# Nanobody variants against aspartate 1-decarboxylase

The surface this nanobody covers lies near the C-terminus of bacterial aspartate 1-decarboxylase. It consists of an exposed strand, the loop leading into it and part of a neighbouring helix, with charged and hydrophobic side chains mixed together.

Target sequence: MQEIMLKSKIHMAKVTDKSINYMGSIGIDTELLEKAGMKPYELVLVADVNNGQRFVTYIIPEEKGSKKIVINGAAARLVEQGDRVIIMAFGMYDSNEYKGPKVIIMNEKNEIVEIKQEGV

Starting nanobody (VHH) sequence: QVQLVESGGGMVQPGGSLRLSCAASGFTFEDVAMSWVRRAPGKGPEWVSTILVLGTSIYYADSVKGRFTISRDNAKNTLYLQMNSLKPEDTALYYCARKSGVEVKTLEFDYWGQGTQVTVSS

Modelled complex:
């Protein structure tokens, strides 16, 4: 039986910019994508901790090392610069092959403080 | 099991240098932020320096800035502290510590080493 399971989570990233006039997406620093095991165009659920909003979008890469988290398109109406967000990627797993998510813990400067592999 | 083993302490005259090492085992060293903390005689712990996961984000206490350099070698699971221009007030037991909180300049740690003694005196 296949189930949709949390593959990876970027916890408490800080929104650095937003653009209502650009195509809907979330721009993420390429170095953060690599550590989180997320890829350009991957589907993500984004939850805004400051206001409780959540939305689904896809990833575009931002310059490696830039620490950018950019909310583009209609979702820019749902967030403010400086908001803290949880960015979640999911995968399809057989129940017996799932080993838990990778969790990336961020500080308010968008620096990685810890990478956790949660067990099941 | 998590182990952190410091070494490289000793006695040195003011103005001298020492290089501390911390050998880490029992966890994925490259995935966690690491700190140096020191405890002077009769005092509580003092945060000295933190280096984050990527190794490019580095923080120092004002009292050591410009004199101490933290670094990490993720291939060898080793944390370093290069201490230059040492002063008598740097005399302390120096600990390698694994960060457990998100604030880089705090004493939020889940594991500590046994410490290595640094003594700066004439």

Residues are numbered sequentially along each chain, without an antibody numbering scheme. All structures and effects on binding are computed predictions, and none is measured.

In the starting design, Asp31 and Ala33 of the binder's CDR1 form backbone hydrogen bonds with target Ile115 and Val113, respectively. In CDR2, Val53 rests against target Ile112 and Val113, Leu54 meets target helix residues Glu31 and Lys35, and Leu52, Ser57 and Tyr59 gather around target Glu111. Every mutation is in the binder, and each variant is compared with the parent sequence, meaning the best design up to that point.

## Tyr59→Arg, Gly101→Ser and Val102→Thr

Binder Tyr59 hydrogen-bonds to target Glu111. In CDR3, Gly101 grazes target Val113, while Val102 brushes target Ile105, Met106, Asn107 and Val113. Engineered into the starting design, these mutations are predicted to tighten binding, and the variant becomes the parent sequence.

Arg59 forms a salt bridge with target Glu111, despite lying near the positive target Lys109. Thr102 settles against target Val113, which Ser101 only grazes. Binder Val53 gains a backbone hydrogen bond to target Ile112, and binder Leu54 now touches that residue too. The charge pairing plausibly helps, though the credit cannot be divided here.

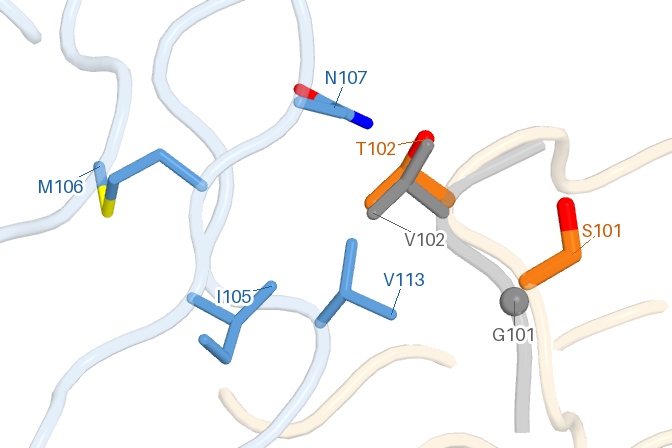
Val102→Thr and Gly101→Ser, with old side chains in gray, new ones in orange, and target Ile105, Met106, Asn107 and Val113 in blue. These views use one predicted model apiece and draw its polar contacts as dashes; the description keeps to bonds found in a majority of the models.

## Ser57→Ile

Ser57 in CDR2 hydrogen-bonds to target Glu111. With Ser57→Ile, predicted affinity falls steeply.

The variant has no reliable pose from which to read contacts. Isoleucine lacks serine's hydroxyl and brings a branched hydrocarbon into a charged patch, which may explain the loss.

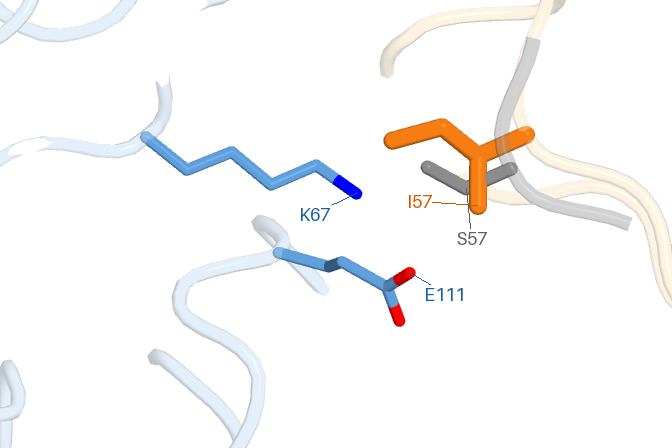
Ser57→Ile beside target Lys67 and Glu111.

## Ser100→Leu

Ser100 in CDR3 makes no lasting contact with the target. Under Ser100→Leu, modelled binding is far worse.

The nanobody can no longer be placed with confidence. No lost contact at this position explains that, although the larger side chain might disturb the shape of the loop.

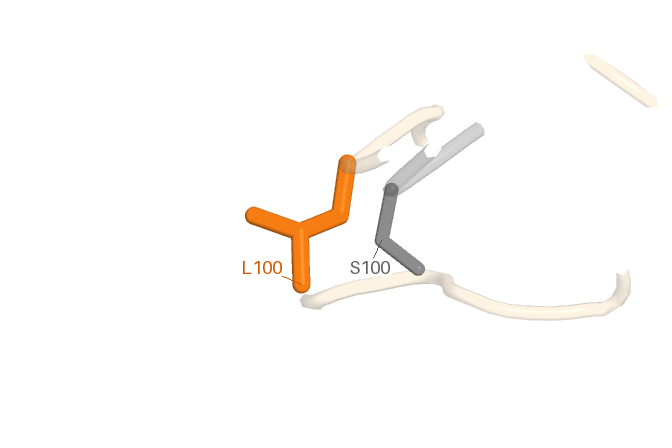
Ser100→Leu, with no target residue near enough to draw.

## Arg59→Tyr, Lys99→Pro and Phe109→Tyr

Binder Arg59 pairs with target Glu111, whereas Lys99 and Phe109 in CDR3 have no stable target partner. Built from the parent sequence, this variant is predicted to be the weaker binder.

Tyr59 hydrogen-bonds to target Glu111, and Pro99 and Tyr109 remain unengaged. Trading the salt bridge for a neutral donor is the likeliest cost, but indirect effects from CDR3 are possible.

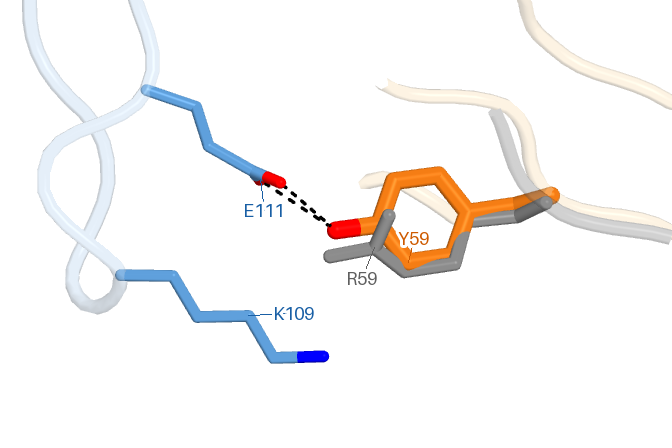
Arg59→Tyr with target Lys109 and Glu111.

## Ser101→Ile

Ser101 in CDR3 only skims target Val113. In predicted binding, the Ser101→Ile variant falls far short of the parent sequence.

No dependable arrangement of the complex emerges. One reading is that this part of the loop has little room for a bulky, branched side chain.

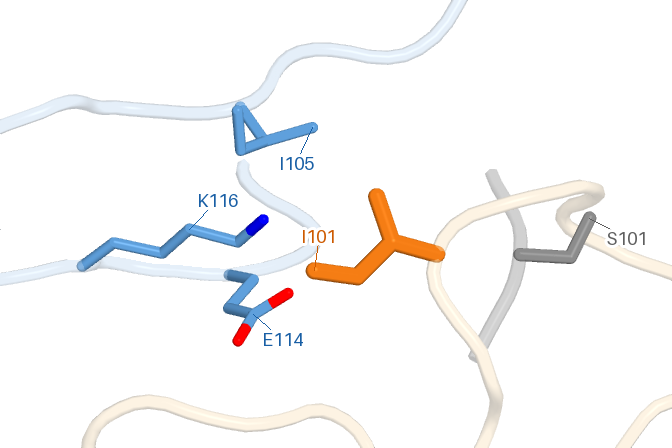
Ser101→Ile laid onto the parent's pose, with target Ile105, Glu114 and Lys116.

## Ala33→Tyr, Leu52→Gln and Val53→Met

Binder Ala33 and Val53 bond to the backbone of target Val113 and Ile112, respectively. Val53 also nestles among target Ile112, Val113 and Ile115, and binder Leu52 leans on target Glu111. The computed effect of these mutations on binding is strongly unfavorable.

The pose becomes uncertain. Larger residues at 33 and 53 may hold the backbones apart, and glutamine makes a hydrophobic contact polar, but no mutation can be singled out.

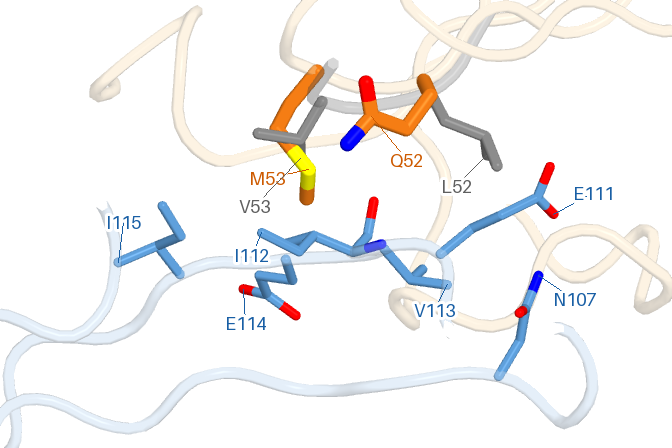
Val53→Met and Leu52→Gln laid onto the parent's pose, with target Asn107 and Glu111 through Ile115.

## Ser57→Asp

Binder Ser57 lies against target Glu111 and hydrogen-bonds to it. Introduced into the parent sequence, Ser57→Asp is predicted to tighten binding greatly, and it is carried forward.

Asp57 forms a salt bridge with Lys67, on a separate target loop, while still touching target Glu111. The new attraction appears to outweigh repulsion between the neighbouring carboxylates. Isoleucine offers no such pairing, consistent with its poor showing here.

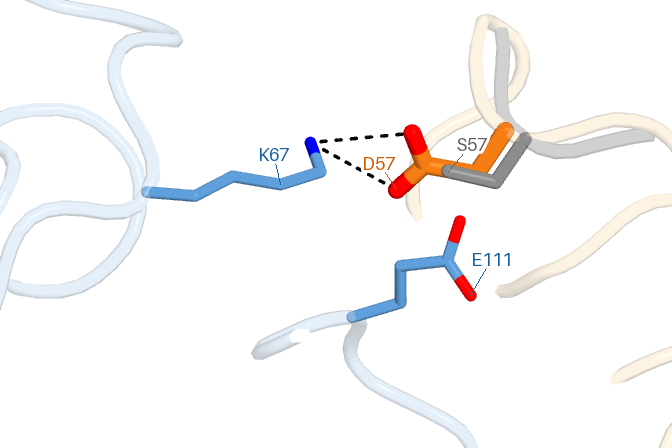
Ser57→Asp beside target Lys67 and Glu111.

## Leu52→Met, Asp57→Tyr and Arg59→Tyr

Binder Leu52 rests on target Glu111, while Asp57 and Arg59 form salt bridges with target Lys67 and Glu111. With these mutations, affinity is expected to decrease sharply.

The variant finds no convincing placement. Losing the charge pairs while crowding CDR2 with aromatic rings is a likely cause, and methionine's share is unknown.

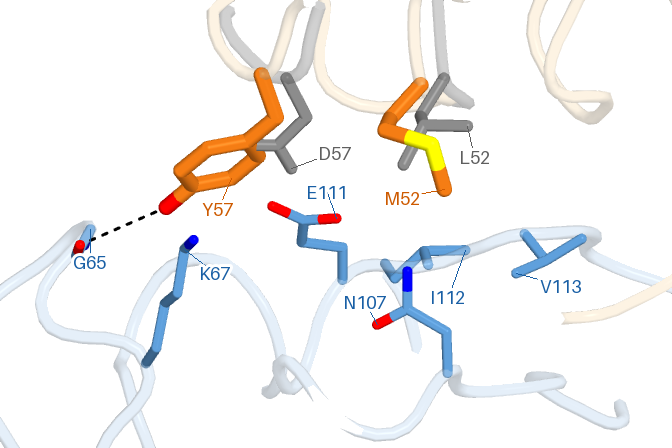
Asp57→Tyr and Leu52→Met with target Gly65, Lys67, Asn107 and Glu111 through Val113.

## Ser101→Gly

Binder Ser101 makes glancing contact with target Val113. Under Ser101→Gly, predicted binding is essentially unaffected, and the parent sequence keeps serine.

Gly101 touches target Val113 just as lightly. Binder Thr102 loses its packing there, and binder Glu103 comes near the like-charged target Glu108, without evident net cost. Given the isoleucine result, small size seems to matter more at 101 than the hydroxyl does.

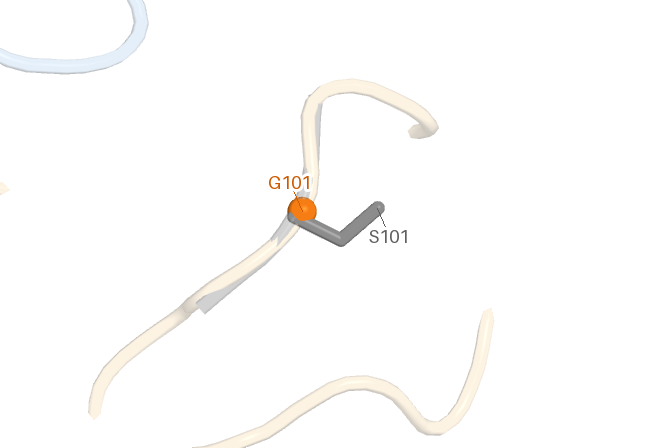
Ser101→Gly, with no target residue close enough to show.

## Ile58→Thr

Ile58 sits between the salt-bridging residues of CDR2 but has no consistent target contact itself. The Ile58→Thr variant is modelled as a weaker binder than the parent sequence.

Thr58 is equally unengaged, so the contacts do not explain the result. Isoleucine may help hold its neighbours in position.

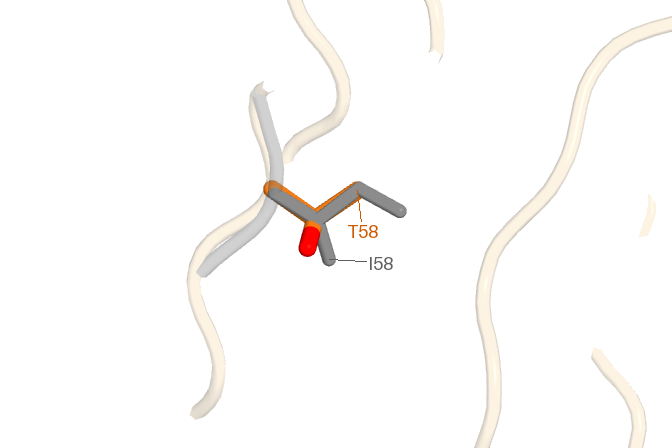
Ile58→Thr, with no target residue within drawing range.

## Leu52→Val, Asp57→Lys and Arg59→Trp

Binder Leu52, Asp57 and Arg59 all meet target Glu111, and Asp57 also pairs with target Lys67. This variant's computed binding trails that of the parent sequence by a wide margin.

Its position on the target is unresolved. Lys57 would put a positive charge next to target Lys67, and tryptophan cannot replace arginine's salt bridge, so mismatched charge is a reasonable suspect.

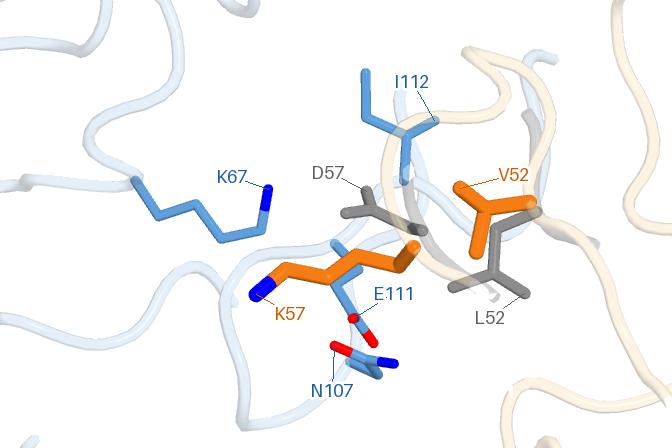
Asp57→Lys and Leu52→Val laid onto the parent's pose, with target Lys67, Asn107, Glu111 and Ile112.

## Asp31→Glu, Asp57→Leu and Ser101→Asn

Binder Asp31 bonds through its backbone to target Ile115, Asp57 pairs with target Lys67, and Ser101 brushes target Val113. Evaluated together, the mutations have a highly unfavorable predicted effect on binding.

The new contacts cannot be assigned reliably. Leu57 removes the charge and, like isoleucine, puts hydrocarbon in a polar site, though the other mutations may also contribute.

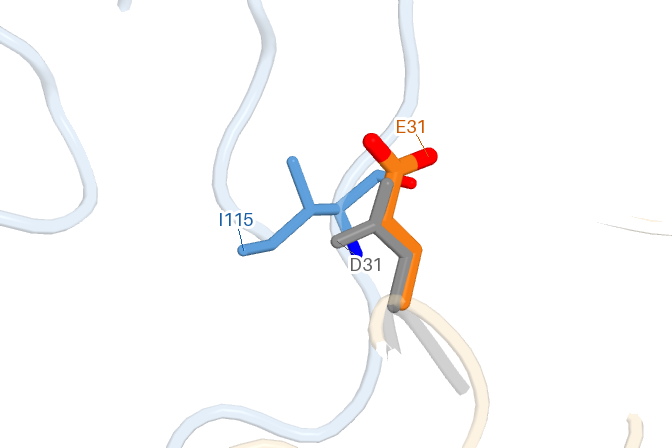
Asp31→Glu laid onto the parent's pose, next to target Ile115.

## Lys99→Pro

Lys99, at the start of CDR3, has no regular partner on the target. Placed in the parent sequence, Lys99→Pro is predicted to preserve binding at about the same level, and it is not carried forward.

Pro99 also stays out of the interface. This tolerance suggests that proline is not the main problem in its earlier combination with Arg59→Tyr and Phe109→Tyr.

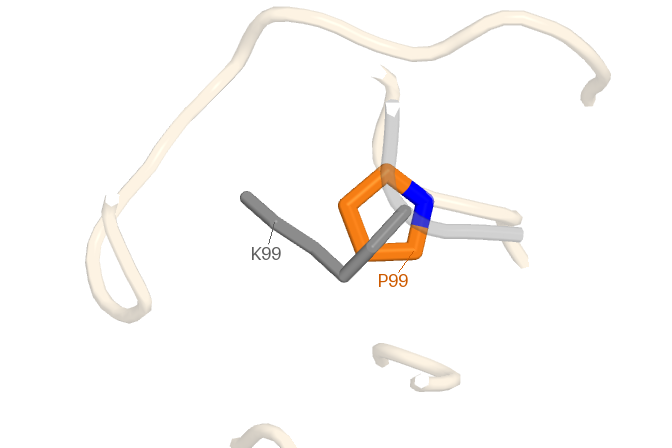
Lys99→Pro, with no target residue near enough to appear.

## Asp57→Asn, Arg59→Tyr and Val104→Pro

Binder Asp57 and Arg59 pair with target Lys67 and Glu111, and Val104 in CDR3 just reaches target Asn107. With these mutations, affinity is expected to decrease.

Asn57 still touches target Glu111 and Tyr59 hydrogen-bonds to it, but the salt bridges are gone, and Pro104 has no persistent contact. Asparagine resembles aspartate in shape, which points to lost charge as a likely cause without isolating it.

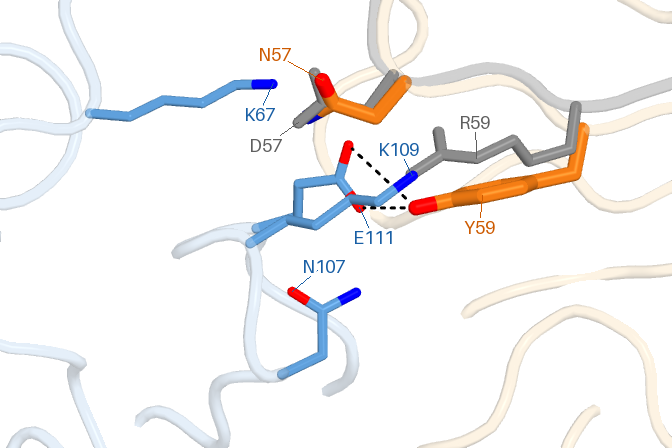
Arg59→Tyr and Asp57→Asn with target Lys67, Asn107, Lys109 and Glu111.

## Ile58→Thr, Val104→Pro and Glu108→Asp

Binder Ile58 and Glu108 have no firm target contact, and binder Val104 merely grazes target Asn107. Under these mutations, modelled binding is much worse.

No trustworthy pose results, and the original contacts offer little explanation. Ile58→Thr is unfavorable alone, and the CDR3 changes may add to the cost by reshaping that loop.

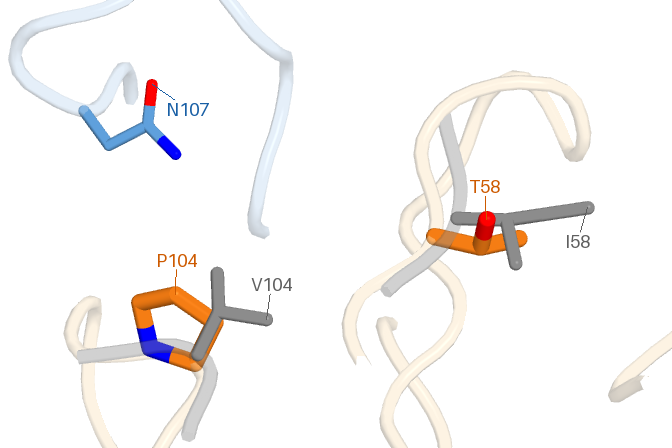
Val104→Pro and Ile58→Thr with target Asn107.

## Leu52→Val, Asp57→Asn and Thr102→Val

Binder Leu52 lies against target Glu111, Asp57 pairs with target Lys67, and Thr102 rests on target Val113. Made from the parent sequence, this variant is predicted to be by far the weaker binder.

The complex is too uncertain to interpret in detail. Losing the Asp57 charge may combine with a shorter side chain at 52 and a missing hydroxyl at 102.

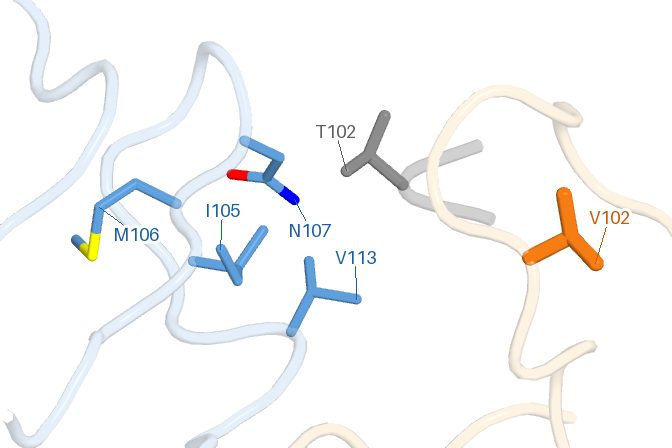
Thr102→Val laid onto the parent's pose, with target Ile105, Met106, Asn107 and Val113.

## Val32→Met, Gly55→Pro and Ser101→Gly

Val32 in CDR1 lightly touches target Val113 and Glu114, Gly55 in CDR2 has no lasting contact, and Ser101 in CDR3 skims target Val113. In predicted binding, this variant outperforms the parent sequence, and its mutations are kept.

Met32 lies against target Glu114, and binder Ala33 gains packing on target Val113 as binder Thr102 loses it. Pro55 stays clear of the target, and Gly101 still only grazes it. Since Ser101→Gly is about neutral alone, the gain probably comes from methionine's longer reach, proline stiffening CDR2, or both.

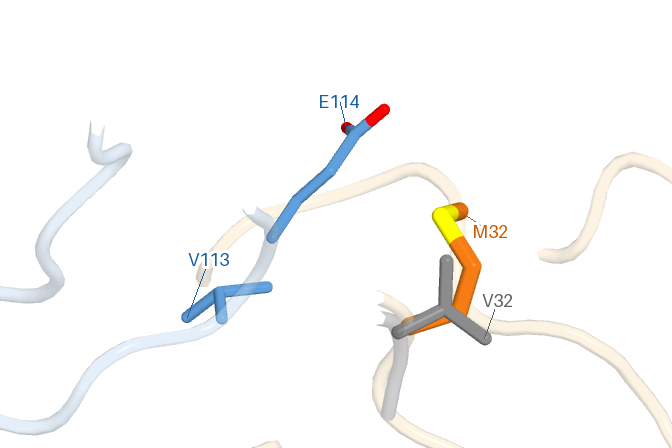
Val32→Met beside target Val113 and Glu114.

## The resulting design

The best design overall carries Val32→Met, Gly55→Pro, Ser57→Asp, Tyr59→Arg and Val102→Thr, with position 101 back at glycine. Its predicted binding is far better than that of the starting design, and its interface is modelled with moderate confidence.

Final sequence: QVQLVESGGGMVQPGGSLRLSCAASGFTFEDMAMSWVRRAPGKGPEWVSTILVLPTDIRYADSVKGRFTISRDNAKNTLYLQMNSLKPEDTALYYCARKSGTEVKTLEFDYWGQGTQVTVSS

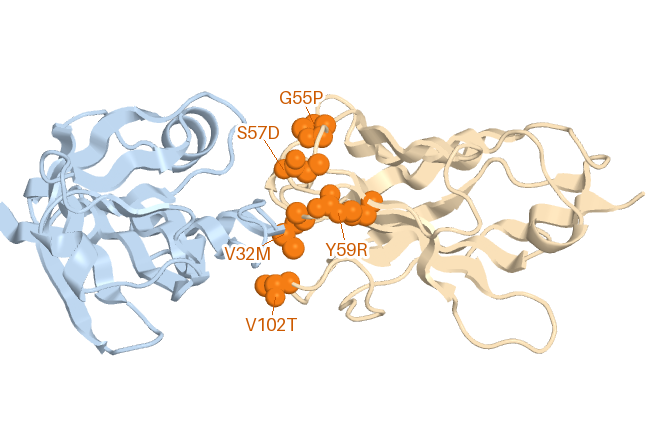
The whole final complex, with the target in pale blue, the binder in pale orange and side chains that differ from the start as orange spheres.

## What this target wants from a binder

The predictions favor backbone hydrogen bonds from binder positions 31, 33 and 53 to target Ile115, Val113 and Ile112. Compact Ala33 and Val53 appear to suit this close approach. Around them, hydrophobic Met32, Leu52 and Leu54 cover target Glu114, Glu111 and the helix, respectively.

They also favor complementary charges in CDR2. The clearest case is aspartate at 57 facing target Lys67. Arginine at 59 facing target Glu111 is supported only by combined mutations.

Away from these anchors, the predictions favor keeping binder Ile58 and Ser100, with glycine or serine at 101. They argue against bulky hydrophobic residues at 57, 100 or 101 and, less directly, against removing or reversing the CDR2 charges or enlarging the residues that bond to the target's backbone.